Interviewer: The binder covers a largely helical surface of an Ig-like domain-containing protein from Trichococcus, where tyrosines lie among charged side chains.

The target sequence is: MMLFGIIRVYENQLYLYRLTENHYKAQTLLAYTDYWLKEHNKESTPENRIVPASLSFDEGSVHCVADASGKVTATVTLQNAYSETLVVEILSPQ

The starting minibinder, 64 residues long, is: SPEAMLAELFELIKKAAKGSKKAVREAEKLIKKFEKLIKKGLASPSQERLFKFWKSILEKIKNH

How do they meet?

Designer: The binder's third helix lies along the target from Glu21 to Tyr35 and also reaches target Phe57 and Glu59, while its first helix touches target Tyr24 and Gln27. All structures here are modeled, so every binding effect is a prediction, not a measurement.

Interviewer: Binder Phe53, in the third helix, rests against target Lys25, Thr28, Leu29 and Glu59. Is F53W harmful or helpful to the complex?

Designer: Neither; it is predicted to be roughly neutral, so Phe53 stays. Tryptophan keeps those neighbors and hydrogen-bonds to target Glu59, and binder Lys60 gains a salt bridge to target Asp58. Lost packing at binder Trp54 and Ile61 may offset these gains.

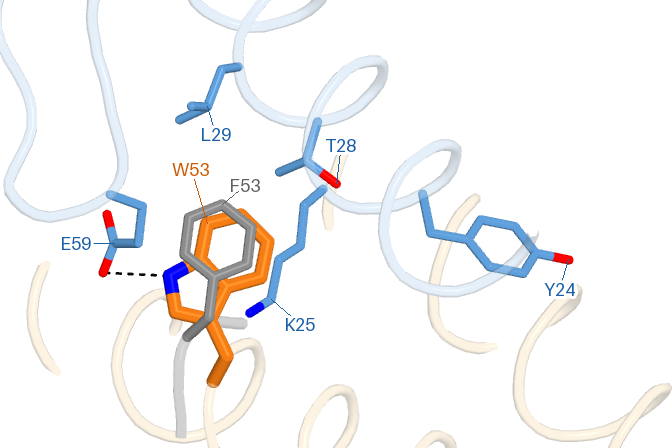
F53W beside target Lys25, Thr28, Leu29 and Glu59, with the old side chain gray, the new orange and target residues blue. In every panel, a dashed line is a polar contact in that particular model; some don't hold up in repeat predictions, and the text doesn't count them.

Interviewer: Binder Glu3, in the first helix, has no lasting target contact. Is binding weaker or stronger with E3I?

Designer: Much weaker, in the prediction. The binder can no longer be placed reliably, and the contacts don't explain why.

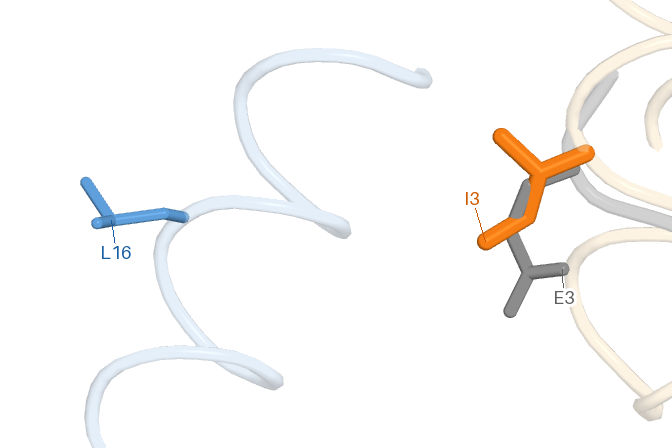
E3I, with target Leu16.

Interviewer: Binder Ile57, in the third helix, leans on target Thr28. Is binding up, down or flat after I57Q?

Designer: Predicted binding is far down, with no dependable bound arrangement. A polar amide probably suits this packing site poorly.

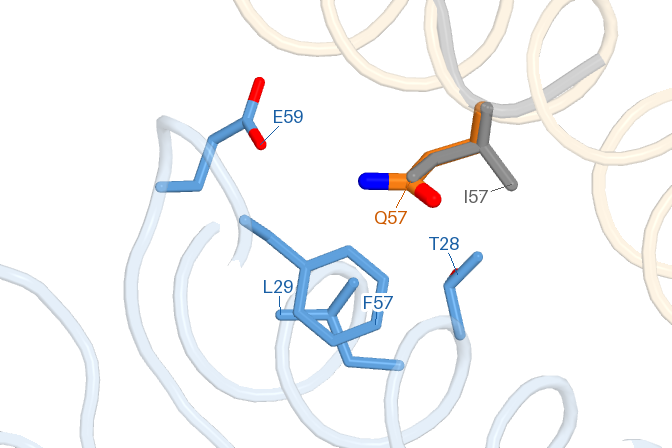
I57Q laid onto the earlier design's pose, with target Thr28, Leu29, Phe57 and Glu59.

Interviewer: E3D shortens binder Glu3, which has no steady partner on the target. Is this candidate worse than the running best?

Designer: Yes, it is predicted to bind worse. Aspartate makes no steady contact either. Charge alone seems insufficient; perhaps glutamate supports the helix better than aspartate or isoleucine does.

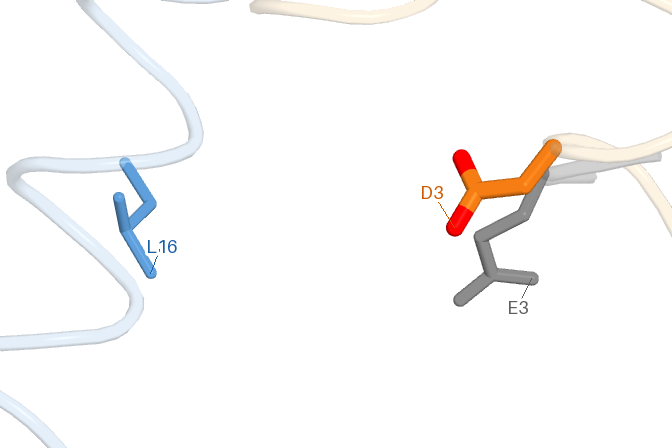
E3D, with target Leu16.

Interviewer: Binder Ile38 and Glu48, in the second and third helices, have no regular target contacts. Do I38E and E48K together improve, impair or maintain binding?

Designer: They are predicted to improve it, and both enter the running best. Neither new residue engages the target, so contacts offer no explanation, and neither change can take the credit alone.

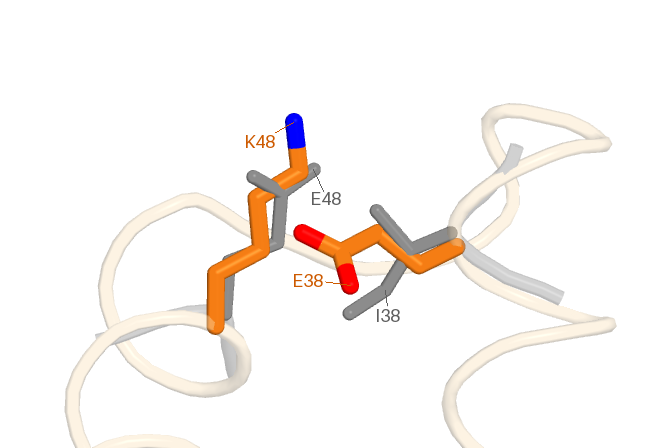
I38E and E48K, with no target residue close enough to draw.

Interviewer: Binder Phe10, in the first helix, lies against target Tyr24 and Gln27. What is the consequence of F10L?

Designer: Essentially unaltered predicted binding, so Phe10 stays. Leucine loses target Gln27 but keeps Tyr24, suggesting that hydrophobic contact with the tyrosine matters more.

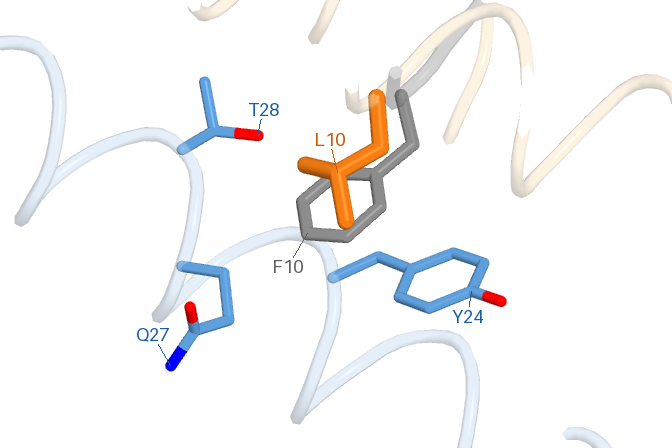
F10L, with target Tyr24, Gln27 and Thr28.

Interviewer: Binder Leu50, in the third helix, sits against target Glu21 and Tyr24. Does L50D help or harm?

Designer: It is predicted to be very harmful, leaving no trustworthy placement. Aspartate likely sacrifices hydrophobic packing while bringing a negative charge beside target Glu21.

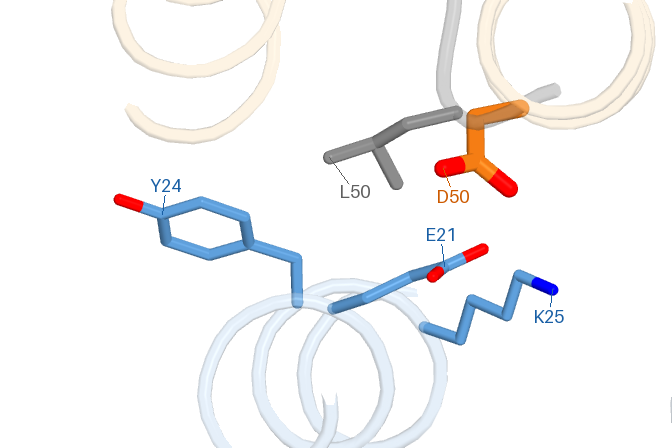
L50D, with target Glu21, Tyr24 and Lys25.

Interviewer: Binder Phe53 still touches target Lys25, Thr28, Leu29 and Glu59. With I38E and E48K in place, does F53W make binding weaker or stronger?

Designer: Much weaker, as modeled. Tryptophan keeps those neighbors, without the earlier hydrogen bond, and binder Ile57 loses target Thr28. Tolerance of the larger ring seems to depend on the rest of the binder.

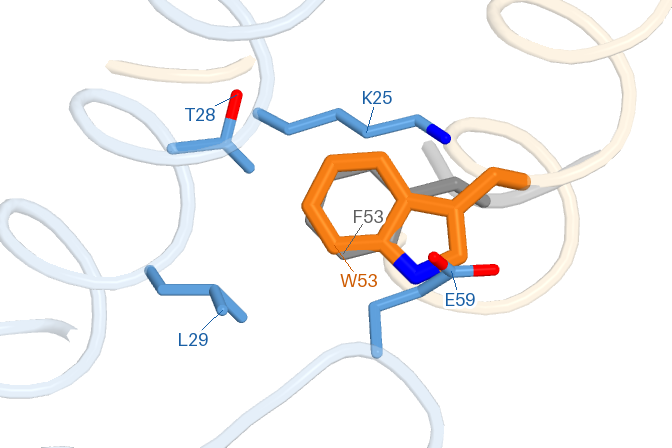
F53W, with target Lys25, Thr28, Leu29 and Glu59.

Interviewer: Binder Ser46, in the third helix, hydrogen-bonds to target Glu21. Up, down or flat after S46T?

Designer: Flat, by prediction, so serine stays. Threonine rests against that glutamate instead, and binder Leu50 gains target Lys25, possibly compensating for the lost bond.

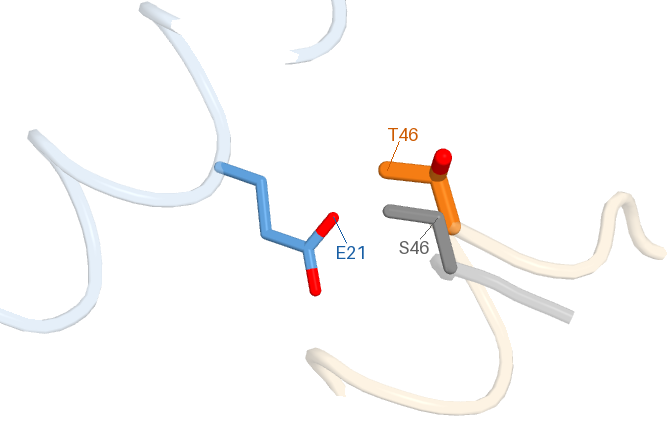
S46T, with target Glu21.

Interviewer: Binder Trp54, in the third helix, covers target Tyr24 and Thr28 and hydrogen-bonds to the latter. Is W54R worse than the running best?

Designer: Yes, far worse in the prediction, and no convincing complex emerges. A flexible, charged side chain probably cannot replace the ring's nonpolar surface.

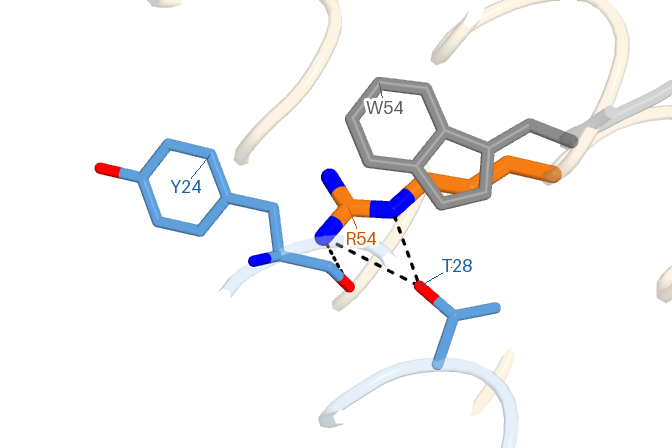
W54R, with target Tyr24 and Thr28.

Interviewer: S46P and F53Y come together, changing the serine bonded to target Glu21 and the ring against target Lys25, Thr28, Leu29 and Glu59. What is your estimate?

Designer: They are expected to impair binding severely, and the binder's position becomes uncertain. Proline removes a hydrogen-bonding hydroxyl, while tyrosine adds one at a packed site; either or both could be responsible.

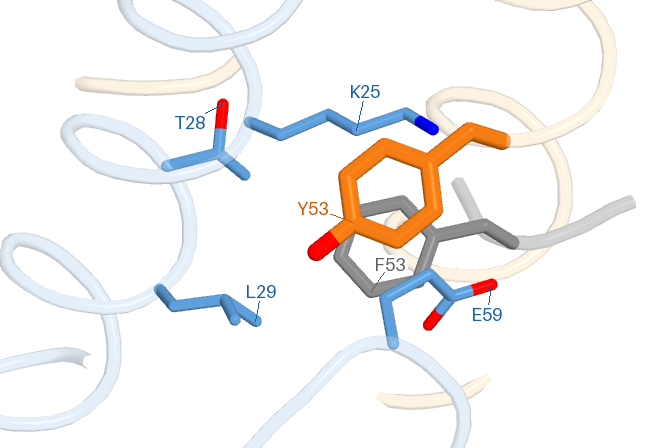
F53Y, with target Lys25, Thr28, Leu29 and Glu59.

Interviewer: Binder Leu6, in the first helix, touches target Tyr24. How would you sum up L6I?

Designer: Enhanced predicted binding, so it joins the running best. Isoleucine touches the same tyrosine. Its branching may fit the ring better, though the contacts don't show a cause.

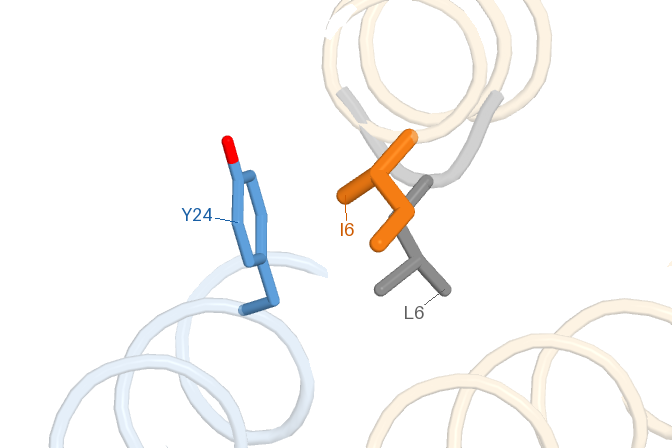
L6I, with target Tyr24.

Interviewer: Binder Arg49, in the third helix, lies against target Glu21 and forms a salt bridge with it, but sits near the target's positive Arg18. Is R49Y harmful or helpful?

Designer: Very harmful, the prediction says. Tyrosine only grazes the glutamate, so losing the salt bridge apparently outweighs any relief from repulsion.

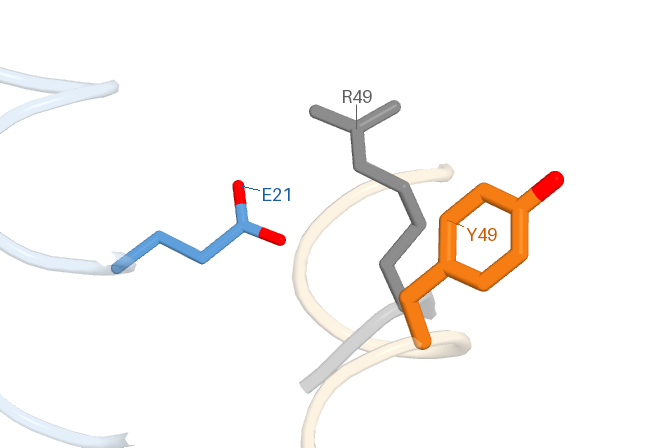
R49Y, with target Glu21.

Interviewer: Now F53Y comes alone, at the binder ring against target Lys25, Thr28, Leu29 and Glu59. Weaker or stronger?

Designer: Computed binding is much weaker. The binder shifts, and the tyrosine holds no steady contact. Binder Phe10 picks up target Thr28 as binder Ile57 loses it, and binder Lys60 leaves target Tyr32 and Phe57. The site seems to accommodate the hydroxyl poorly.

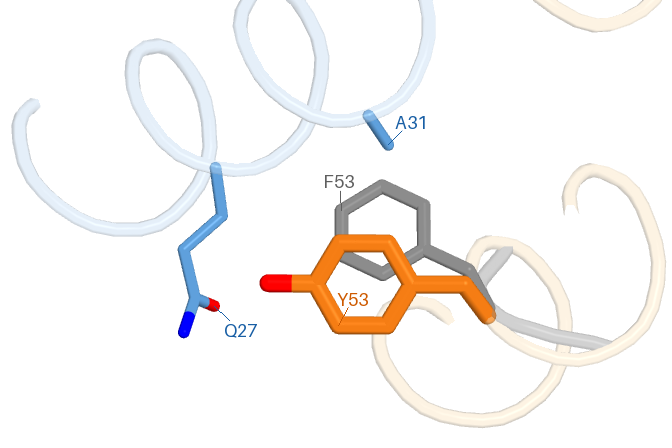
F53Y, with the old binder laid onto the candidate's pose beside target Gln27 and Ala31.

Interviewer: Binder His64, in the loop ending the chain, only brushes target Tyr32 in the running best. Is binding up, down or flat after H64I?

Designer: Up, as predicted, and the change is kept. Isoleucine nestles against target Tyr32, Tyr35, Trp36 and Glu39, probably because a nonpolar side chain suits this aromatic patch. Binder Ala17, Leu50 and Ile57 also gain target Ala31, Glu21 and Tyr32, respectively.

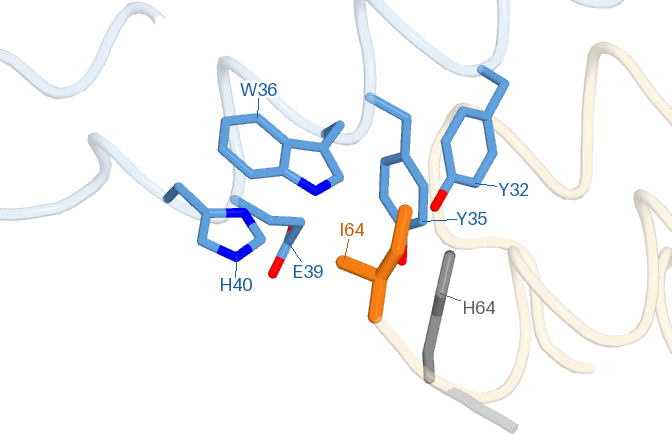
H64I, with target Tyr32, Tyr35, Trp36 and Glu39.

Interviewer: Binder Arg49 pairs with target Glu21 near Lys25, while binder Ile57 touches target Thr28, Leu29, Tyr32 and Phe57. Is a candidate with R49K and I57G worse than the running best?

Designer: Yes, it is predicted to be far worse. The binder sits differently: lysine pairs with target Asp34, near the target's like-charged Lys38, and glycine hardly reaches target Tyr24. Glycine may cost both packing and helix stability, but the two changes cannot be separated.

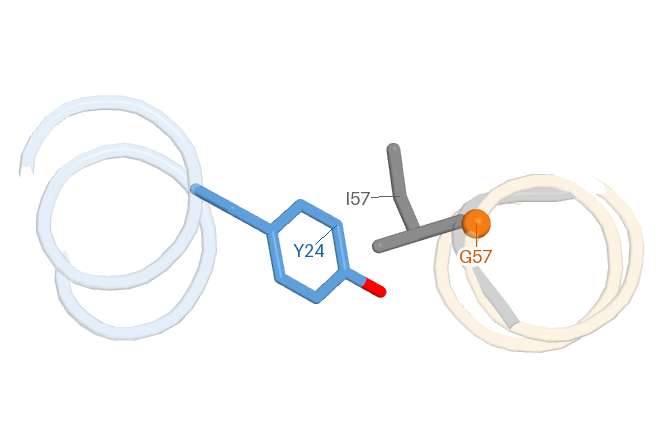
I57G, with the old binder laid onto the candidate's pose beside target Tyr24.

Interviewer: Binder Trp54 still covers target Tyr24 and Thr28, with its hydrogen bond. Does W54L improve, impair or maintain binding?

Designer: It is expected to maintain it, and tryptophan stays. Leucine keeps only the packing against target Thr28, and binder Ser46 loses its bond to target Glu21. Given the arginine result, nonpolar contact seems more important here than the hydrogen bond.

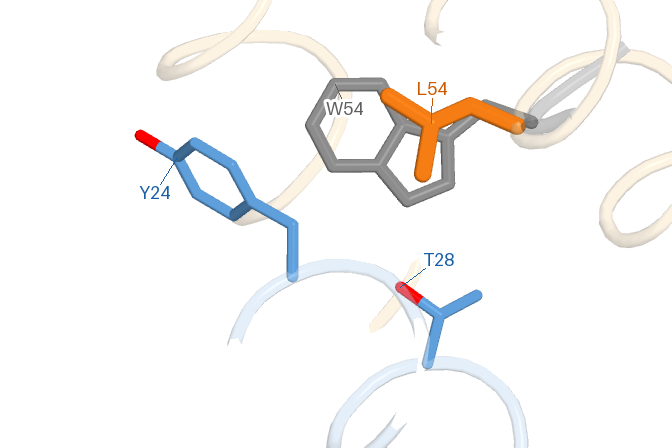
W54L, with target Tyr24 and Thr28.

Interviewer: Binder Gly19, in a loop, just skims target Tyr35. What is the consequence of G19I?

Designer: Greatly reduced predicted binding. Isoleucine presses against that tyrosine, but binder Ala17, Ile57 and Ile61 lose target Ala31, Tyr32 and Tyr35, respectively, and binder Arg49 nears the target's positive Arg18. The added bulk may distort the loop or wedge the surfaces apart.

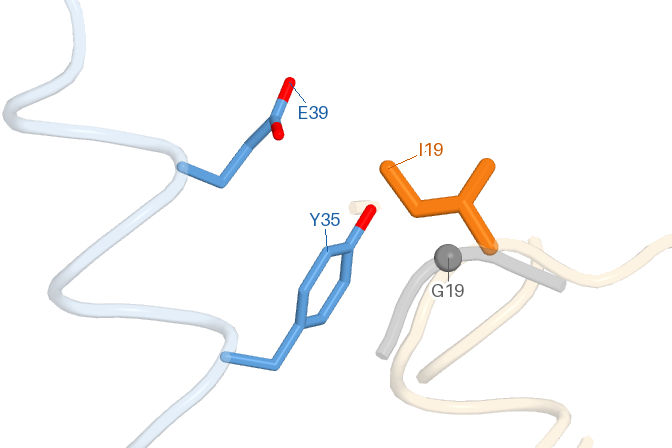
G19I, with target Tyr35 and Glu39.

Interviewer: Which design is best overall?

Designer: The one carrying L6I, I38E, E48K and H64I. It is predicted to bind far better than the start, with a confidently modeled interface.

Its sequence is: SPEAMIAELFELIKKAAKGSKKAVREAEKLIKKFEKLEKKGLASPSQKRLFKFWKSILEKIKNI

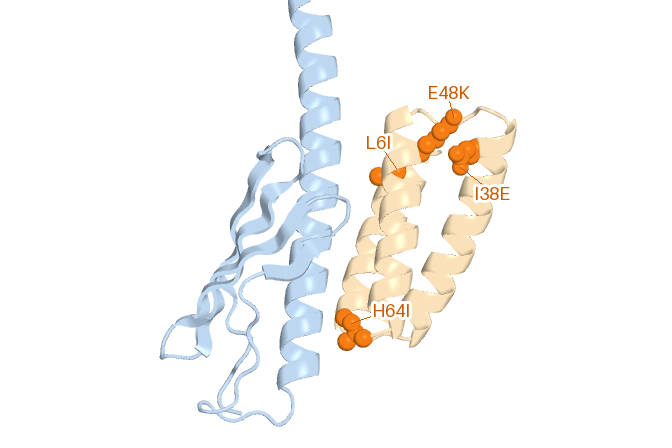
The final complex, with the target pale blue, the binder pale orange and side chains that differ from the start as orange spheres.

Interviewer: So what does this target want from a binder?

Designer: The predictions favor a hydrophobic stripe along the binder's third helix, formed by Leu50, Phe53, Trp54, Ile57 and Ile61 and extended by Ile64 onto target Tyr32, Tyr35 and Trp36. At the other end, they favor binder Arg49 paired with target Glu21, and binder Ile6 and Phe10 against target Tyr24.

On the binder, leucine is tolerated at positions 10 and 54 and threonine at 46, while phenylalanine is the safest choice at 53. Away from the interface, the predictions favor keeping Glu3 and the combination of Glu38 and Lys48. They argue against aspartate at 50, arginine at 54, glutamine at 57, tyrosine at 49 or 53, and a bulky replacement for Gly19.